# Designing a minibinder against a cytochrome b5 heme-binding domain protein

Our target was a bacterial protein annotated as containing a cytochrome b5 heme-binding domain. Its site combined a helical face with neighbouring loops and a short stretch of strand, and it was rich in arginine.

The target sequence: MVNKTVMKKSTTEADNQPFQWNILSLRLPRLVEAHPGGQQVLHILTTQTRPLWPQTELEVPMATLSARMGAALRSAHNAGHVVRSLESAERILAAQERGLGLVDRHSGVTRGVRVSRLLVLADDGAERFYRQVERLLRRYGPRVLAVRIYADADALGELLFGTKGRARLLMLNHKEAVSAFLLAMTDP

The 65-residue starting binder, our first reference: MSEVEKIYLKVVKEIKANPKIPEEQKEKGIKALEKMRKKSKKMNKEEKEDVYYEIIGVGEGMLYN

Computed backbone of the complex, before any changes:
């Protein structure tokens, strides 16, 4: 008699989540899906997760910053595909969403839901910072994915901006940069 | 050439070259992009940056399914 309650709870949580952003329903970029490493990417993103901040139900992928991931971030930066602040990321995402909305209303083309933007987050943010990131993910998901790195803002910023650079958030603002970073999360 | 003009031309070219987009939809999308480009000429730097990313949004909506 107890087993039915447990099954209901499991099914209810999967069916009833008002949560539009869900790691388990991710659609990865086409380049990643077609790549031999794509299944490993999906596995990492869905199994190496923790709550974005202590009281949220929103889990995000966690990753150790590898040399390959660092190289992918530098390449994205050199190509002009890195946005360095939460404020700039919010403005750009809002503008892109307005463009997407025009297509939805005027052309009849169905909007895709694949991940096209990636937030790379330092691990030393205040709770308020992660709450702001969560609002952004809920507003613009499922197209926007976040990955939280086991590194502080100094380590993340120095990678791209030199000595004493700081970055708590980097947004990869181009599908090719997103794909390269995700594939860099895998072992060669 | 301005950054808005550059991205406008790139996105229009990509839309025109895509055989999977019906011609009626191409015409509507390009017309919207042209209107955005023309309005941007009277805008300040920050507003032009918004239009730049709006044009990217149109392109992704039409090209990336």
């Amino acid at each position: 008699m107890v087993n039915k309650t447990v099954m209901k709870k499991s099914t209810t949580e999967a069916d009833n989540q008002p949560f539009q952003w869900n790691i388990l329903s991710l659609r990865l970029p086409r380049l990643v899906e077609a790549h031999p490493g794509g299944q490993q990417v999906l596995h990492i993103l869905t199994t190496q997760t923790r709550p974005l901040w202590p009281q949220t139900e929103l889990e995000v992928p966690m990753a150790t910053l590898s040399a390959r991931m660092g190289a992918a971030l530098r390449s994205a930066h050199n190509a002009g595909h890195v946005v360095r602040s939460l404020e700039s990321a919010e403005r750009i995402l809002a503008a892109q969403e307005r463009g997407l909305g025009l297509v939805d209303r005027h052309s009849g083309v169905t909007r895709g839901v694949r991940v096209s933007r990636l937030l790379v987050l330092a691990d030393d943010g205040a709770e308020r910072f992660y709450r702001q990131v969560e609002r952004l993910l809920r507003r613009y998901g499922p197209r926007v994915l976040a990955v939280r790195i086991y590194a502080d803002a100094d380590a993340l910023g120095e990678l791209l901006f030199g000595t004493k650079g700081r970055a708590r958030l980097l947004m990869l603002n181009h599908k090719e940069a997103v794909s390269a970073f995700l594939l860099a999360m895998t072992d060669p | 050439m301005s950054e808005v003009e550059k991205i406008y031309l790139k996105v229009v070219k990509e839309i025109k070259a895509n055989p999977k987009i019906p011609e009626e939809q191409k015409e509507k999308g390009i017309k919207a992009l042209e209107k955005m480009r023309k309005k941007s000429k009277k805008m300040n730097k920050e507003e032009k940056e918004d239009v730049y990313y709006e044009i990217i949004g149109v392109g992704e909506g039409m090209l990336y399914n």

Every structure and binding effect here came from prediction, presumably a reasonable guess, and none was measured. Substitutions were always made in the binder.

## 1. K10→Q, Y53→Q and E54→M

We began with K10, which had no steady target contact, and two residues in helix 3. Y53 lay against the target's I92, while E54 touched its A95 and paired with its R98. Computed for this variant: tighter binding.

Q10 stayed clear. Q53 kept I92 and hydrogen-bonded to the target's Q96, while M54 traded the salt bridge for nonpolar packing on the same neighbours. The binder's I56 and E60 also gained contacts. No single substitution could take the credit, and all three entered the reference.

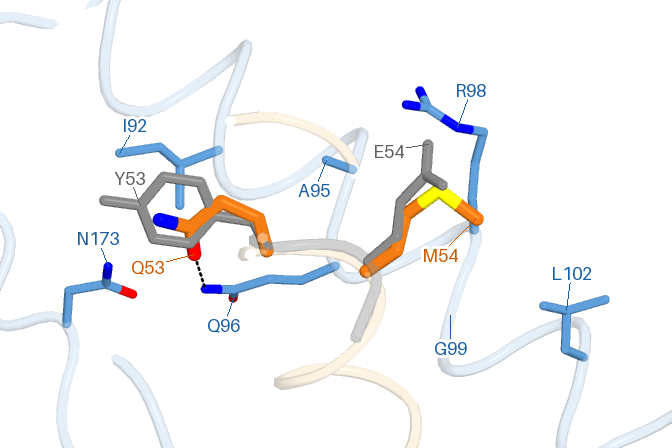
E54→M and Y53→Q near target I92, A95, Q96 and R98, with old side chains gray, new ones orange and target residues blue. Only one of the repeated predictions is pictured each time, with dashes for its possible hydrogen bonds; the text goes by what most predictions agree on, which may be fewer bonds.

## 2. E60→R

Further along helix 3, E60 hydrogen-bonded to the target's S116 and formed salt bridges with its R117 and R143. Introduce arginine, and what we got was a steep decline in predicted binding.

R60 reached the target's N173 backbone, but put a positive charge beside R117. Replacing attraction with repulsion probably explained the loss. We kept E60.

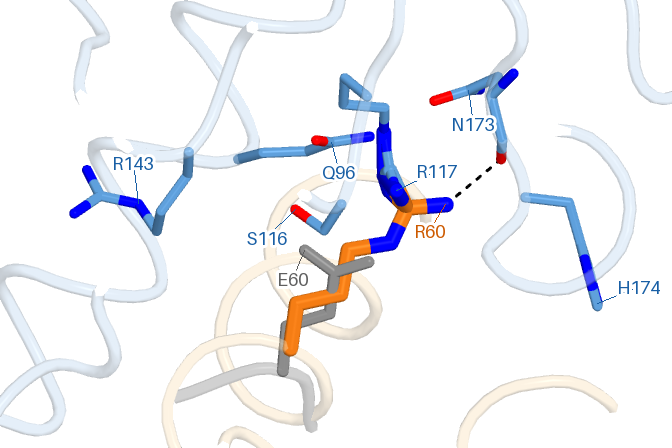
E60→R near target S116, R117, R143 and N173.

## 3. E46→Q, Q53→Y and N65→Y

E46, in helix 3, paired with the target's R91, and Q53 met its I92 and Q96. The backbone of terminal N65 bonded to its R30. When we introduced these substitutions, we saw looser predicted binding.

Q46 and Y53 kept only their packing, and Y65 lay against the target's V109. Three polar links had gone, perhaps costing more than the rings returned. The reference stood.

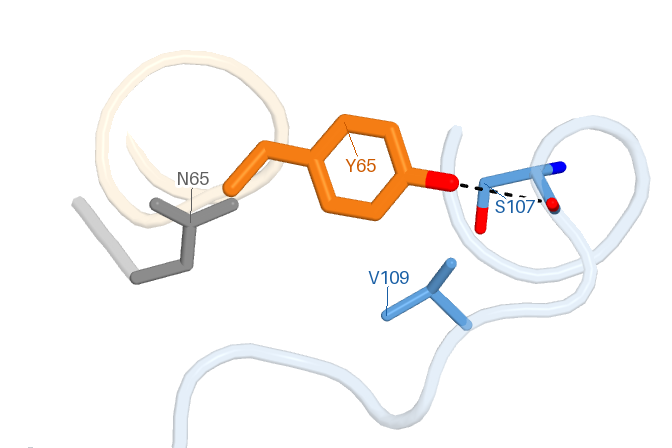
N65→Y near target S107 and V109, with the old binder superimposed on the new pose.

## 4. Q53→E, L63→I and Y64→L

Besides Q53, this variant changed L63, whose backbone bonded to the target's R30, and Y64 in the tail. That tyrosine touched the target's P29, R114, S116 and K175 and bonded to its V115 backbone. Predicted binding afterwards: reduced.

E53 preserved the glutamine's contacts, but I63 lost its hold and L64 only grazed R30. Losing the broad ring and its hydroxyl was a plausible cause, though not an isolated one. None was kept.

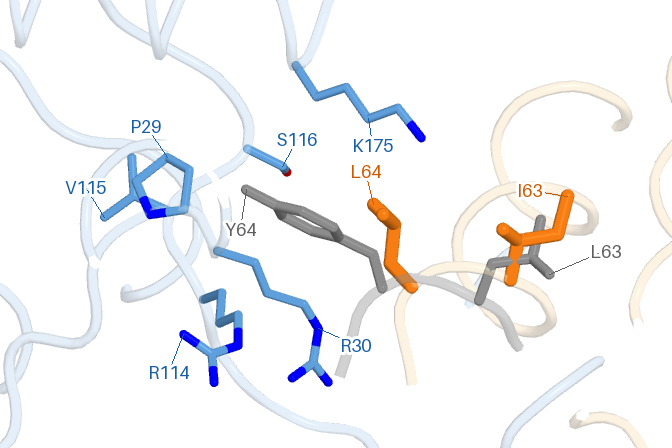
Y64→L and L63→I near target P29, R30, R114, V115 and K175.

## 5. P19→K

P19 sat in a binder loop with no lasting target contact. Computed for lysine here: essentially unaltered binding.

K19 made no contact either. The binder's L63 lost its bond to the target's R30, suggesting that link was dispensable. Proline stayed.

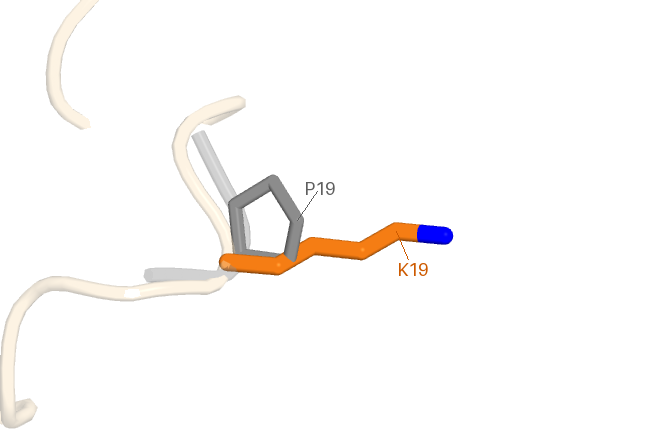
P19→K, with no target residue close enough to draw.

## 6. E60→P

We returned to E60, partner of the target's S116, R117 and R143. With proline introduced, what we got was a decline in predicted binding.

P60 merely rested against S116. It lacked the salt bridges and may have distorted the helix. The loss was smaller than with arginine, consistent with removing attraction without adding repulsion. E60 remained.

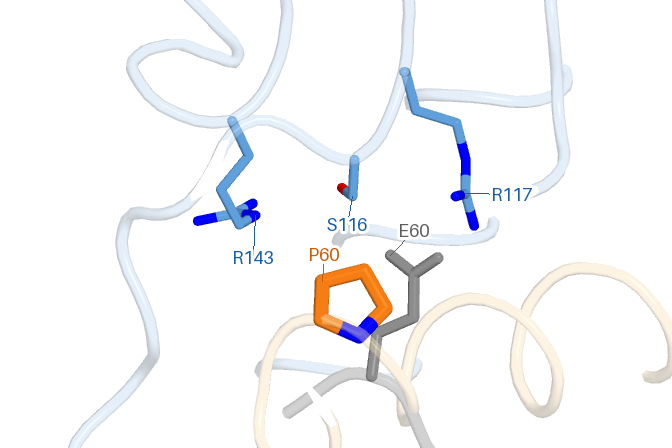
E60→P near target S116, R117 and R143.

## 7. G61→E

Next door, G61 just brushed the target's L100 and V103. When we introduced glutamate, the prediction showed looser binding.

E61 pressed on L100 and bonded to the target's G112 backbone, while binder contacts shifted along helix 3. A side chain here may have pushed the helix off its seat. We retained glycine.

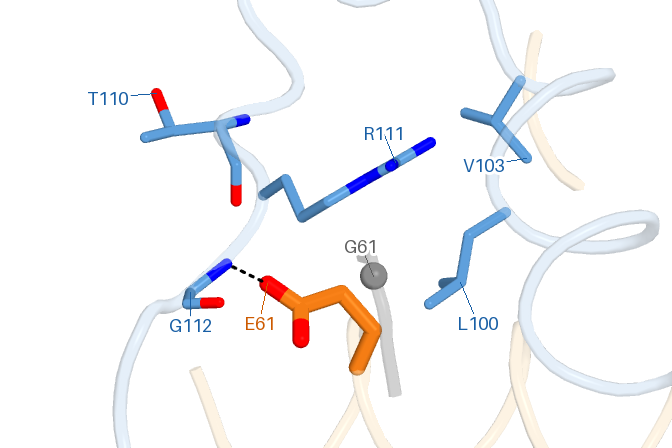
G61→E near target L100, V103 and G112.

## 8. G61→V

Valine then replaced the same glycine beside the target's L100 and V103. Predicted binding after this substitution: sharply reduced.

V61 contacted L100, but the binder's I56 and Y64 each lost a contact. Both replacements suggested a lack of room, and valine, branched close to the backbone, probably had less freedom to bend away. Glycine stayed again.

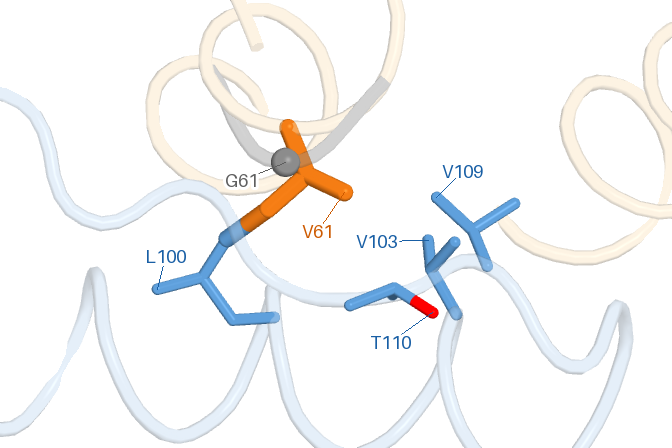
G61→V near target L100 and V103.

## 9. K28→Q, E60→R and M62→F

K28, in helix 2, leaned on the target's H106. E60 held its arginine pair, and M62, in helix 3, touched its V103. Computed for this variant: much weaker binding.

Q28 moved to the target's S107, and F62 added its V109. R60 bonded to its Q96 but faced both R117 and R143. That charge reversal had been costly alone, making it the likely culprit. All three were dropped.

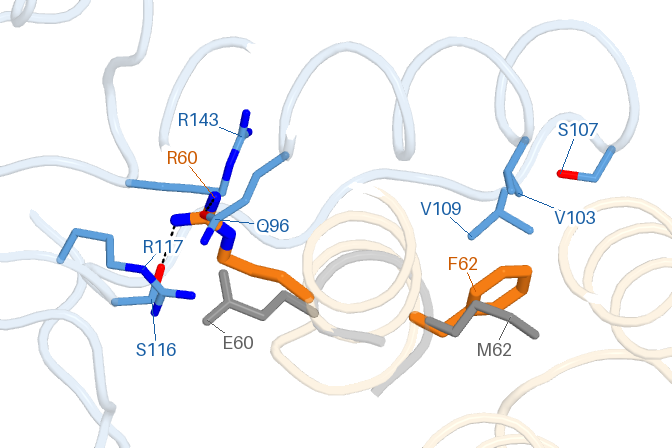
E60→R and M62→F near target V103, V109, R117 and R143.

## 10. Q25→S

Q25, in helix 2, only skimmed the target's S107 and V109. Introduce serine, and we got an improvement in predicted binding.

S25 settled against S107 and hydrogen-bonded to its backbone. The short side chain apparently placed its hydroxyl at a suitable distance from this loop. This variant became the reference.

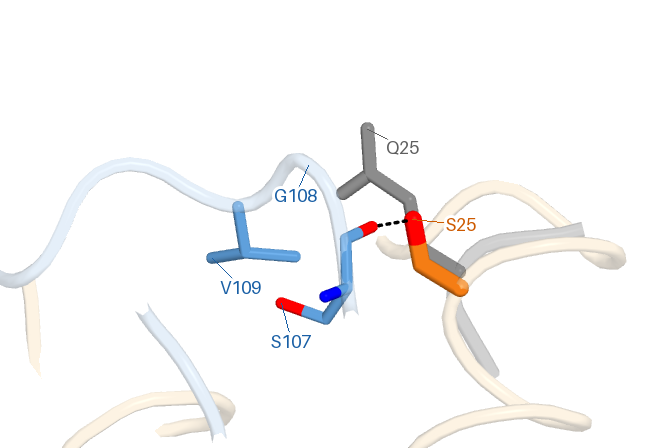
Q25→S near target S107, G108 and V109.

## 11. A32→I

Two turns along, A32 made no steady contact with the target. When we introduced isoleucine, we saw tighter predicted binding.

I32 reached the target's L102 and H106, probably covering surface that alanine had left open. The binder's M36 gave up L102, while its M62 gained the target's V109. We carried I32 forward.

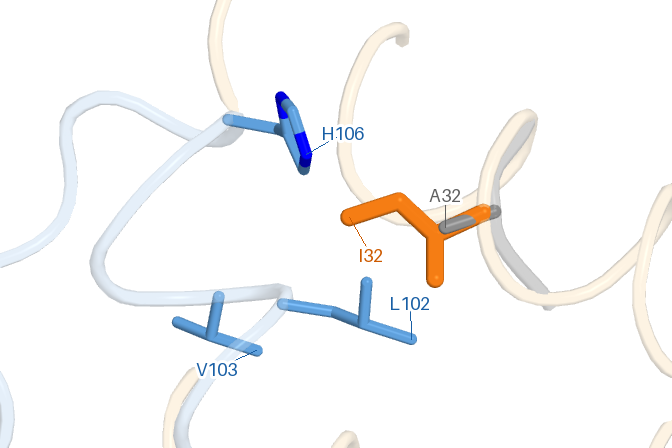
A32→I near target L102, V103 and H106.

## 12. E46→R

E46 still lay against the target's R91 and formed a salt bridge with it. Predicted binding after the charge reversal: about unchanged.

R46 kept the packing despite the like charges. Perhaps this pair was exposed enough for water to screen it. The reference retained E46.

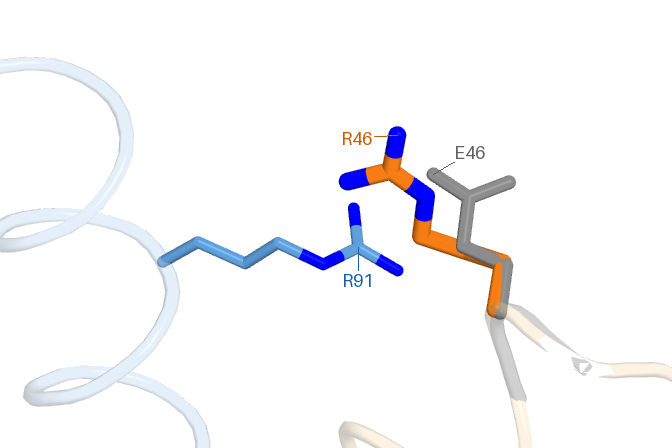
E46→R beside target R91.

## 13. E46→D, Q53→I and M62→E

Here E46 touched the target's R91, Q53 its I92 and Q96, and M62 its V103 and V109. Computed for these substitutions: far weaker binding.

The shorter D46 lost contact. I53 added the target's A95 but gave up the hydrogen bond, and E62 left the valines for salt bridges with its R30 and R114. Lost hydrophobic packing may have outweighed those bridges, though the effects were inseparable. We kept none.

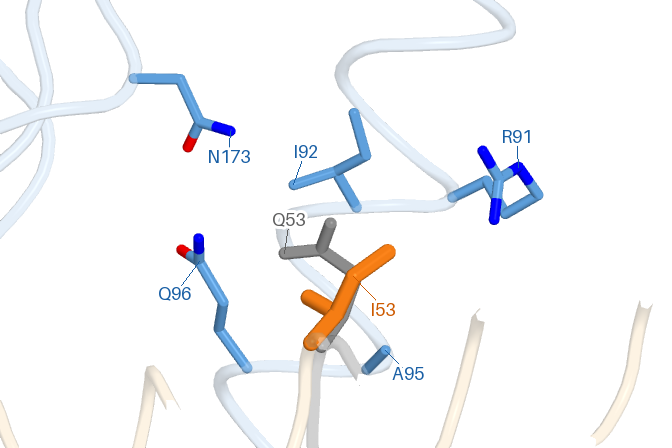
Q53→I near target I92, A95 and Q96.

## 14. K28→N

K28 now rested on the target's H106 and S107. With asparagine introduced, we got no real shift in predicted binding.

N28 bonded to both backbones, perhaps only replacing bonds it would otherwise make with water. Lysine stayed.

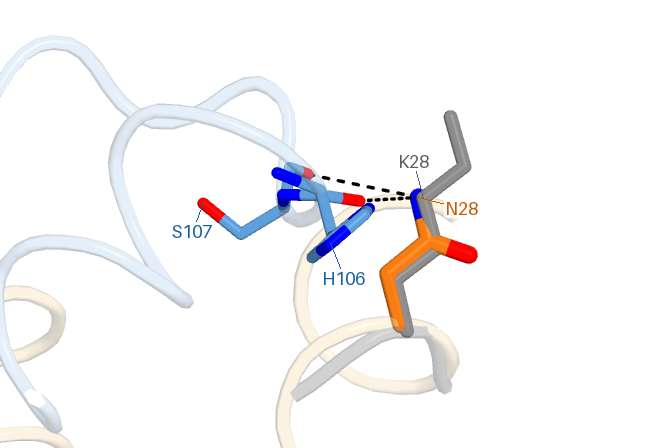
K28→N near target H106 and S107.

## 15. K28→R

Arginine then replaced that lysine against the target's H106 and S107. When we introduced it, predicted binding held steady.

R28 touched only S107, again suggesting a tolerant position. The reference was unchanged.

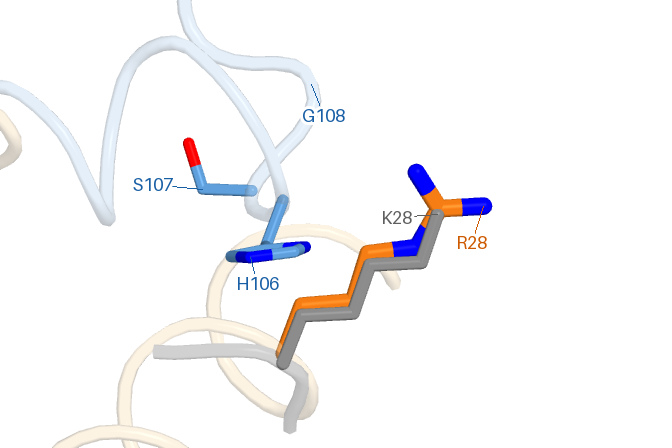
K28→R near target H106, S107 and G108.

## What the predictions favored

The best design was variant 11, carrying K10→Q, Q25→S, A32→I, Y53→Q and E54→M. Its interface was confidently modelled, and its predicted binding was far better than at the start.

Its sequence: MSEVEKIYLQVVKEIKANPKIPEESKEKGIKILEKMRKKSKKMNKEEKEDVYQMIIGVGEGMLYN

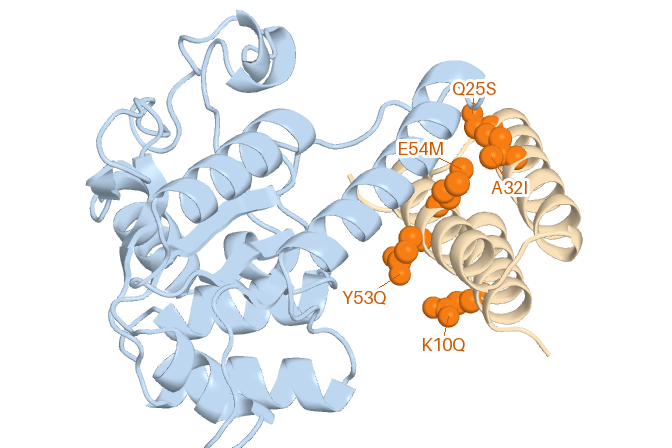
The final complex, with the target pale blue, the binder pale orange and side chains changed from the start as orange spheres.

The predictions favored an acid at binder position 60, facing the target's R117 and R143, and glycine beside it at 61. On helix 2, they favored a small hydrogen-bonding residue at 25 for the target's S107, and a larger hydrophobe at 32 for its L102 and H106.

The binder's Q53, M54, M62 and Y64 were supported only by combined substitutions. They suggested a polar partner for the target's Q96, nonpolar cover for its A95, V103 and V109, and an aromatic ring near its R114. The binder's V58 and D50 also made contacts but went untested, while positions 19, 28 and 46 tolerated the single substitutions tried.

What the predictions argued against most clearly was positive charge or proline at binder position 60, and added bulk at 61.